# An antibody Fv against a BolA family transcriptional regulator

The target was a BolA family transcriptional regulator from Gammaproteobacteria.

Target sequence: MVTKEQIKAWIENGLTGALVEVAGDDGAHFFAKVSFSGFNGKSRIQQHQMVYNVLGEKVGQEIHALSLSTHIA

Starting VH and VL, each numbered sequentially: VH: EVQLVESGGGLVQPGRSLRLSCTASGFTFSDYVMSWVRQAPGKGLEWVAEIDLEAFDSHTEYAESVKGRFTISRDDSKSIVYLQMNSLRTEDTALYYCTRDPEWTIIKDGVIIPSLYVWGKGTTVTVSS VL: DIQMTQSPSSVSASVGDRVTITCRASQSIVDDLNWYQQKPGKAPKLLIYAADKLESGVPSRFSGSGSGTDFTLTISSLQPEDFASYFCQQDYRYPLTFGGGTKVEME

Co-folded model of the target and the binder:
Amino acid sequence: MVTKEQIKAWIENGLTGALVEVAGDDGAHFFAKVSFSGFNGKSRIQQHQMVYNVLGEKVGQEIHALSLSTHIA
Amino acid sequence: EVQLVESGGGLVQPGRSLRLSCTASGFTFSDYVMSWVRQAPGKGLEWVAEIDLEAFDSHTEYAESVKGRFTISRDDSKSIVYLQMNSLRTEDTALYYCTRDPEWTIIKDGVIIPSLYVWGKGTTVTVSS
Amino acid sequence: DIQMTQSPSSVSASVGDRVTITCRASQSIVDDLNWYQQKPGKAPKLLIYAADKLESGVPSRFSGSGSGTDFTLTISSLQPEDFASYFCQQDYRYPLTFGGGTKVEME
């Protein structure tokens, strides 16, 4: 069963220097708040794609759905 | 039916305080960022404040024009968002809208599904001597 | 703060006309630009998000374009229900800011 701590670690490992908070109690639908200086000059959709690219196939397998809030740090 | 109903507006003198409420129904309130947006008479819209999910410690952001005077808060158990407005000025006169901010959800294959902004009907605040 | 400058402030048009409204940001917002329609006494309605993406249920005569600092909303063939005010809004950085609006009125 995937945990919010695992998701946090995956995003932080892929986006070095990001501050990540994760919530979700059902093991399938998760909320992530990601603050990252590397989002500067990126649109919100591009920021979301950067997070998706870190997680890859985990979205759709371990993570049914991931709601994102991204912020330029 | 998704609904946001604002209340608590009225006529007040400068320097006084007022508390607005926004009651939400028809959706899972705890899943959404909530905001206040105002529209002065005959003017455009101005974003005022935003509050994050309780799961993320209800972090807040404010427009510079209201910072230090206004406080946004939420009570997920009642599905209510509040705006406490202190030290009111005549330039705070406006129709105040509550909004449910979009949710951006990524599912398999990288599909991004936004939910809509939802707006309430607004509540009028008039600050006048 | 990112200033949003919208023009024109009003336009007189007839049903069937092509209407173009512009919005300029004081710094790049990439494509994080939304367009709203507002009729008198009503809450704003989202039309376009991310500069060029049509919100669900919005007629295809509405389109958005632009990136960086310069953005355009186009109504290809104005309909009677399109007489309203329109405004842009950036959601790239806090504070979120709106353009001053454009009133589209019947000639």

All structures and binding effects described here were computed rather than measured.

## The VL and VH CDR3 loops

The first candidate carried VL Tyr94Leu, replacing a ring that only grazed target His71. Adding this change left predicted binding about the same. Leucine made no lasting contact, although VH Ile106 gained one with target Val59 and VH Asp109 with target Tyr52. The ring probably contributed little, and the starting design remained the current lead.

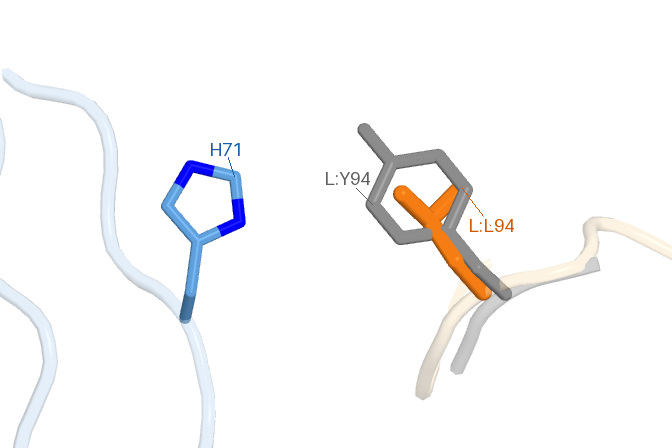
VL Tyr94Leu beside target His71, with the old side chain gray, the new one orange and the target blue. In every panel, a dashed line is a polar contact in that particular model; the text goes by what most predictions agree on, which may be fewer bonds.

VH Trp104Tyr altered a residue that lay against target His48 and shared a backbone hydrogen bond with target Leu68. With this change introduced, the computed verdict was improved binding, and the candidate became the current lead. Tyrosine rested on target strand residues Lys33, Ser67, Leu68 and Ser69, while VH Thr105 took over the tryptophan's former contacts. The smaller ring seemingly let the loop settle differently along the strand.

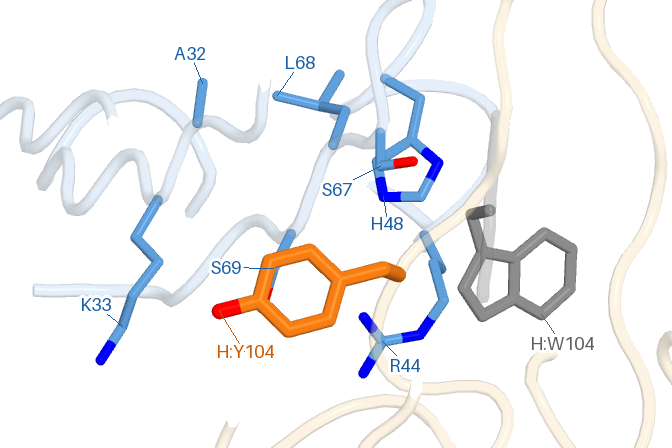
VH Trp104Tyr among target Lys33, His48 and Ser67 to Ser69.

Next came VL Leu96Tyr, at a position with no consistent target contact. It tended to leave predicted binding alone and was not kept. Tyrosine hydrogen-bonded to target Arg44, but such a bond may only repay the cost of displacing water.

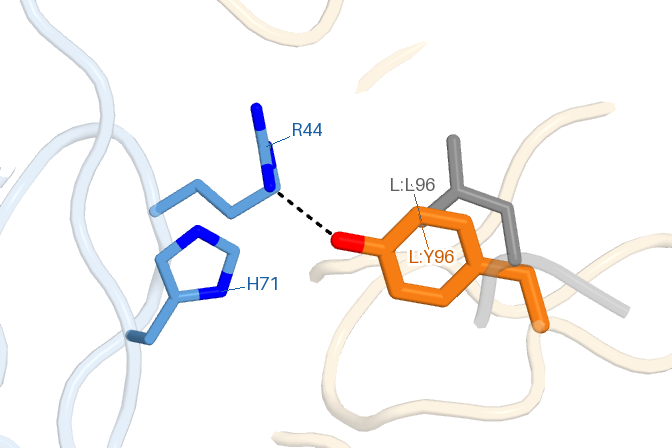
VL Leu96Tyr near target Arg44 and His71.

VH Asp109Gly removed a side chain that brushed target loop residues Gly60 and His64. Put simply, the modelled binder stuck about as before, so aspartate stayed. Glycine found no steady partner, suggesting that those glancing contacts mattered little at this stage.

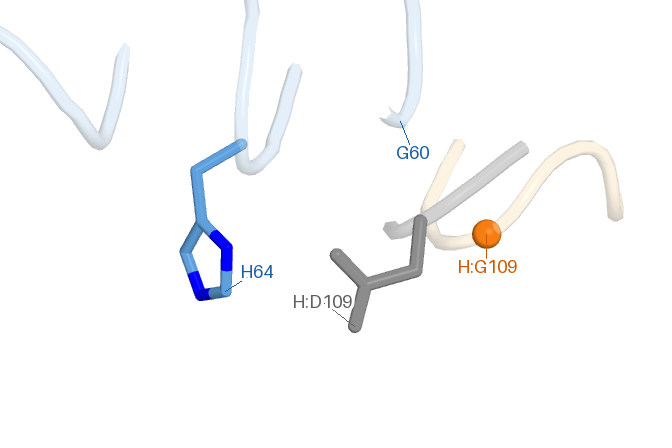
VH Asp109Gly near target Gly60 and His64.

## VH along the target's strands

VH Phe56Asp and VH Thr105Tyr came together. The CDR2 phenylalanine covered target Glu21, Val22, Ala23, Phe31 and Lys33, while the CDR3 threonine hydrogen-bonded to target His48 and, through its backbone, to Leu68. Set against the current lead, this candidate showed a large loss in predicted affinity. No reliable pose emerged, so its contacts were unknown. Trading a broad ring for a charge or crowding the threonine's site could each have been responsible.

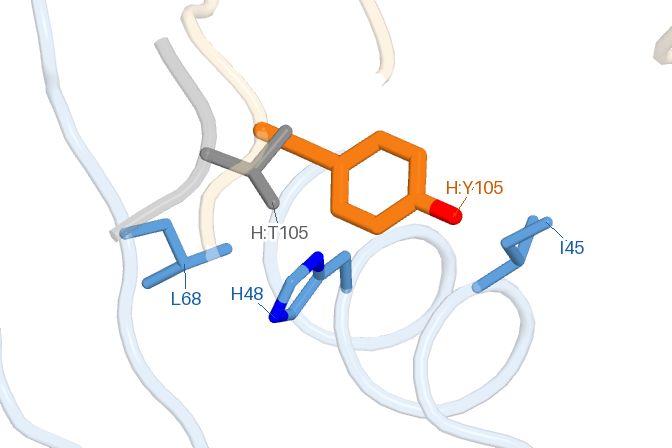
VH Thr105Tyr with target Ile45, His48 and Leu68.

VH Tyr104Lys with VH Thr105Ser replaced both the ring lying across the target's strands and the threonine against target His48. When the pair was introduced, the modelled complex was far weaker. Lysine touched only target Phe31, serine kept both hydrogen bonds but lost the packing, and VH Glu103 lost its bond to target His71. A flexible lysine was probably a poor substitute for a flat ring, though neither change was tested alone.

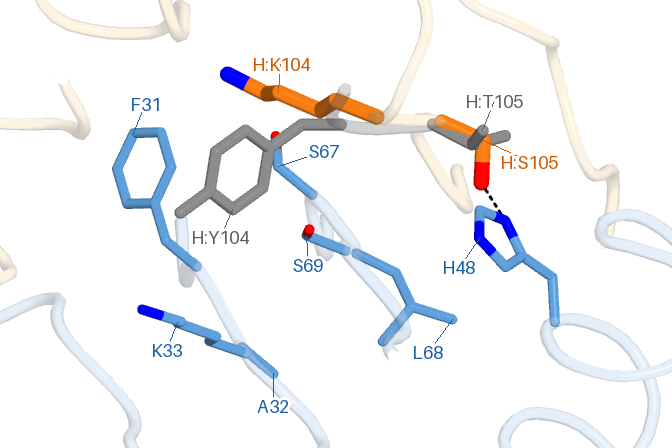
VH Tyr104Lys and Thr105Ser among target Phe31, Lys33, His48 and Ser67 to Ser69.

## VL beside target His71 and the Gly41 loop

VL Tyr94Leu was tried again, now in a lead whose tyrosine rested against target His71. Adding it was expected to make little difference to binding, and it was set aside. Leucine gave up that contact while others appeared, including VH Ile107 against target Leu66, perhaps offsetting the loss.

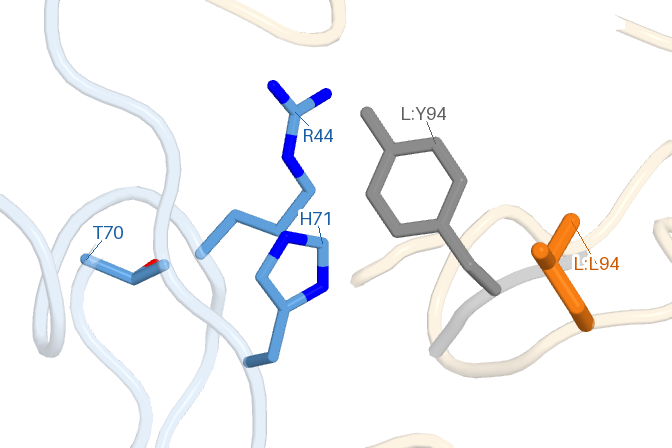
VL Tyr94Leu near target Arg44, Thr70 and His71.

VL Val30Tyr enlarged a CDR1 residue nestled against target Gly41 and Ser43. Here the computed verdict was impaired binding. Tyrosine kept both contacts, reached target Lys42 and hydrogen-bonded to the backbone of target Gly41. The contacts therefore did not explain the loss, although a bulky ring may have been awkward beside this loop.

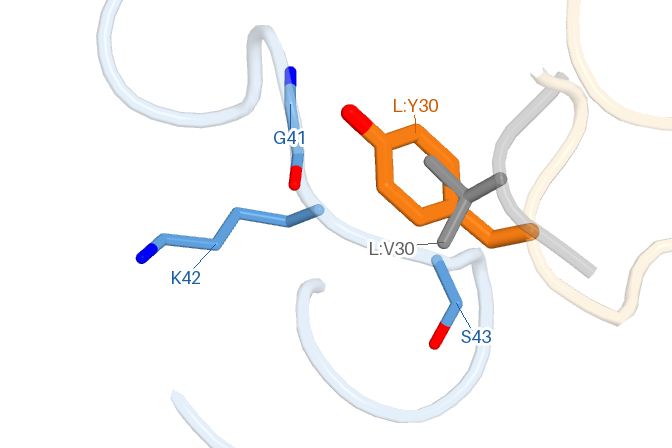
VL Val30Tyr against target Gly41, Lys42 and Ser43.

Then came VL Tyr94Trp, which enlarged the ring on target His71. It left predicted binding essentially alone, and tyrosine stayed. Tryptophan touched the same histidine, so its extra surface apparently found nothing useful to cover.

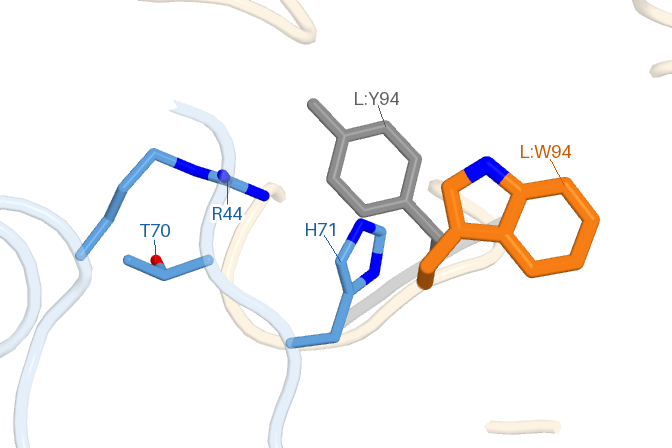
VL Tyr94Trp near target Arg44, Thr70 and His71.

## VH CDR2 and the CDR3 loops

The next candidate combined VH Asp52Glu and VH Ile107Thr. The aspartate formed a salt bridge with target Lys33; the isoleucine sat against target Tyr52, Val59 and Leu68 and paired its backbone with Leu66. In short, this binder was predicted to stick less tightly. Glutamate scarcely reached the lysine, threonine lost steady contact, and VH Glu103 and Tyr104 shifted partners. A longer acid may have spoiled the bridge's geometry, and a smaller, polar residue may have suited the hydrophobic patch poorly, but the two effects could not be separated.

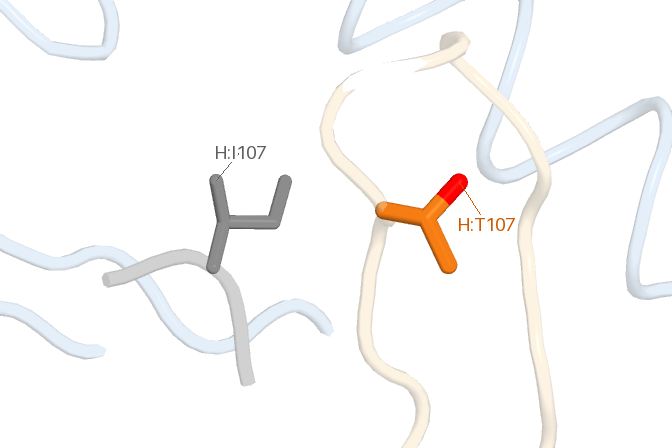
VH Ile107Thr, with the old binder laid onto the new pose and no target residue close enough to draw.

VH Glu103Lys arrived with VH Ile106Leu. The glutamate hydrogen-bonded to target Ser69 and His71, whereas the isoleucine only skimmed target Leu66 and Ser67. Assessed against the target, the candidate gained predicted affinity and became the current lead. Lysine made a backbone hydrogen bond with target Ser69, and leucine lightly touched target Ala65 as well as the isoleucine's neighbours.

Elsewhere, VH Tyr104 gained packing with target Phe31, VH Lys108 with target His64 and VH Ile112 with target Tyr52, while VH Thr105 lost its hydrogen bond to target His48. The benefit plausibly came from a better seating of the whole loop.

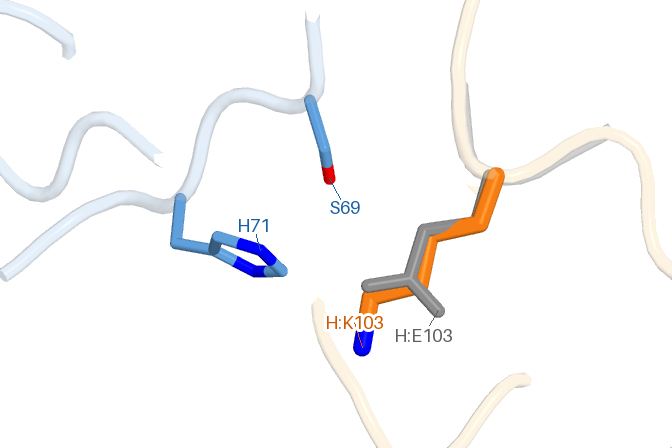
VH Glu103Lys beside target Ser69 and His71.

VH Pro114Glu was paired with VL Arg93Ile. The proline had no regular target partner, while the arginine hydrogen-bonded to target Asn40 and leaned on target Ile72. When both were introduced, the modelled complex was about as tight as before, and neither was kept. Glutamate made no stable contact and isoleucine retained only the packing, hinting that the hydrogen bond was dispensable.

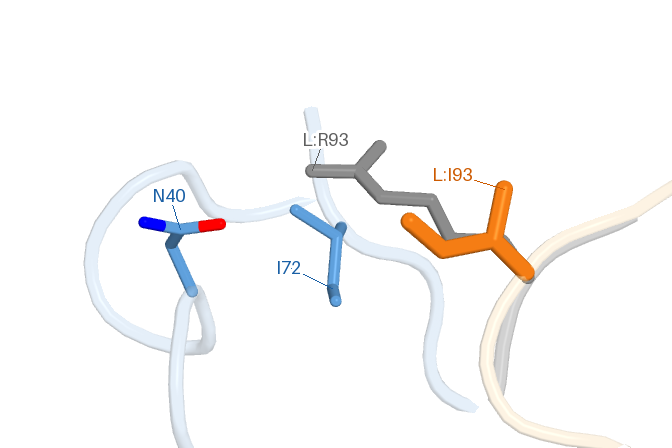
VL Arg93Ile beside target Asn40 and Ile72.

VH Leu106Ile restored the original residue where leucine skimmed target Ala65, Leu66 and Ser67. Adding this reversal made predicted binding weaker. Isoleucine no longer reached the alanine, although VH Thr105 regained its bond to target His48. This isolated a contribution from leucine, at least alongside VH Lys103. Such faint contacts explained little, but isoleucine branches closer to the backbone and may have constrained the loop differently.

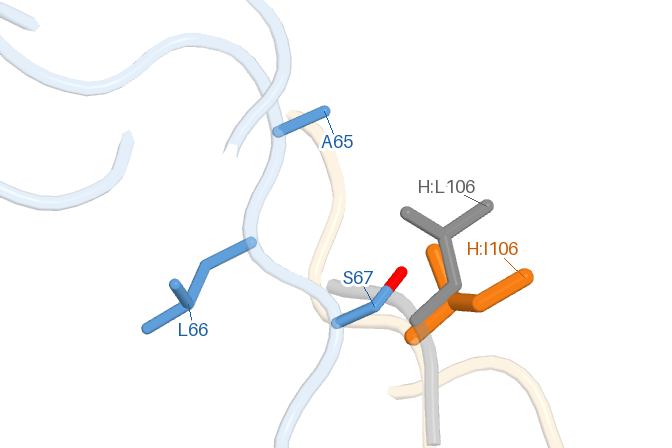
VH Leu106Ile along target Ala65, Leu66 and Ser67.

VL Leu96Tyr returned, with the leucine still lacking a steady target partner. The computed verdict was again no real change in binding, and the current lead stood. This time tyrosine merely grazed target Arg44, consistent with a peripheral position.

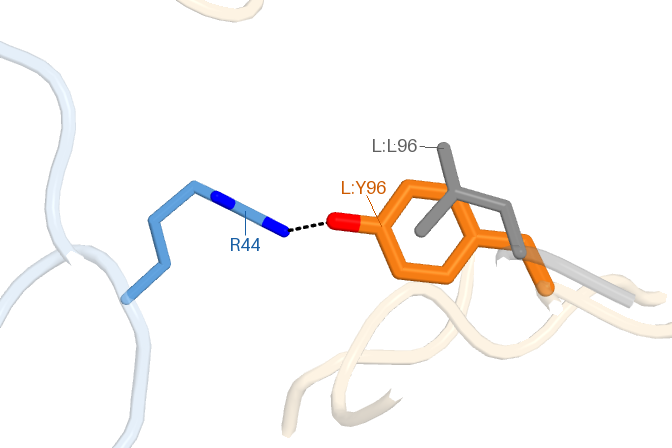
VL Leu96Tyr near target Arg44.

## VH around target Lys33

Next was VH Tyr104Trp, at the ring spanning target Phe31, Lys33, Ser67, Leu68 and Ser69. It greatly worsened predicted binding. Tryptophan kept most of those partners but exchanged target Lys33 for Ala32, and the bond from VH Thr105 to target His48 reappeared. These modest shifts did not explain so large a loss, though both comparisons of the two rings suggested that tyrosine fitted this site better.

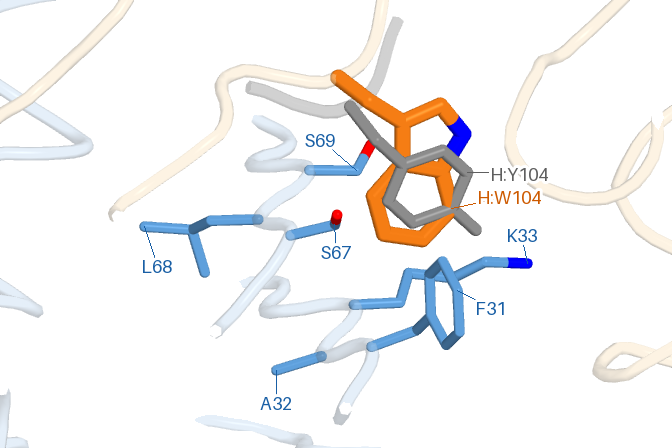
VH Tyr104Trp among target Phe31 to Lys33 and Ser67 to Ser69.

VH Asp52Gln replaced the acid bridging to target Lys33 with a longer, neutral amide. Put simply, the modelled binder held on less tightly. Glutamine hardly touched the lysine, and VH Tyr104 moved off target Phe31, Lys33 and Ser67 toward His48. Since the glutamate candidate had also lost this bridge, both charge and short reach probably mattered.

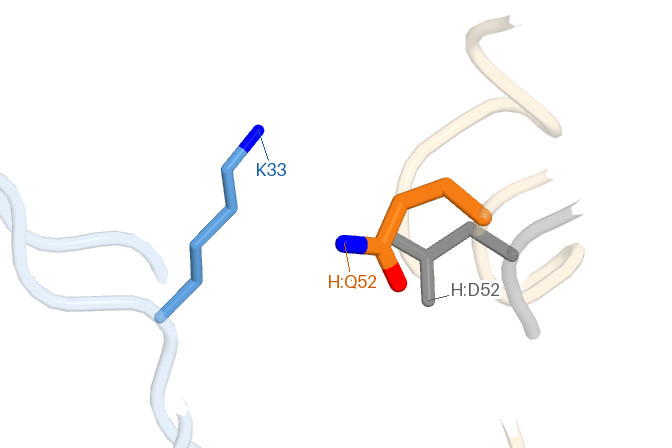
VH Asp52Gln beside target Lys33.

## The whole interface

The best design carried VH Glu103Lys, Trp104Tyr and Ile106Leu, with VL unchanged. Its predicted binding was far better than the starting design's, and its interface was modelled with confidence.

Final sequences: VH: EVQLVESGGGLVQPGRSLRLSCTASGFTFSDYVMSWVRQAPGKGLEWVAEIDLEAFDSHTEYAESVKGRFTISRDDSKSIVYLQMNSLRTEDTALYYCTRDPKYTLIKDGVIIPSLYVWGKGTTVTVSS VL: DIQMTQSPSSVSASVGDRVTITCRASQSIVDDLNWYQQKPGKAPKLLIYAADKLESGVPSRFSGSGSGTDFTLTISSLQPEDFASYFCQQDYRYPLTFGGGTKVEME

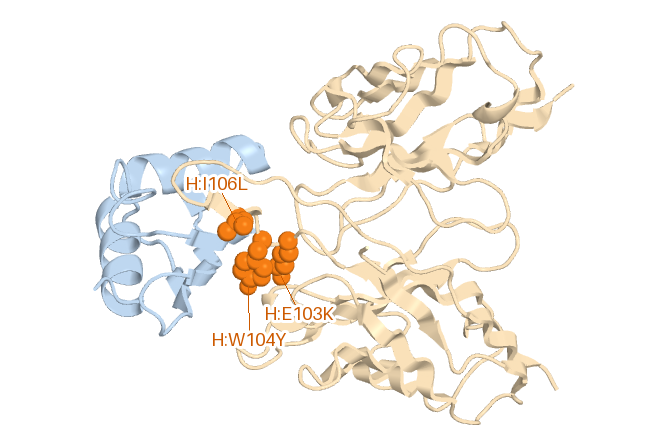
The final complex, with the target pale blue, the binder pale orange and the changed side chains as orange spheres.

The predictions favored a VH CDR3 lying along the target's strand, with VH Thr105 and Ile107 pairing their backbones with target Leu68 and Leu66. They preferred tyrosine at VH 104 and leucine at VH 106, alongside a lysine at VH 103 that was never tested alone. The best design also kept hydrophobic VH Ile107 against target Tyr52 and Val59, aromatic VH Phe56 across the strands, and the short acid VH Asp52 at target Lys33. Compact VL Val30 suited the target's Gly41 loop, while VL 93, 94 and 96 tolerated the substitutions tried.

The predictions disfavored tryptophan at VH 104, glutamine at VH 52 and tyrosine at VL 30, as well as the paired changes that put polar or charged residues at VH 56, 104 or 107. Overall, they appeared to reward a well-seated loop more than an extra hydrogen bond.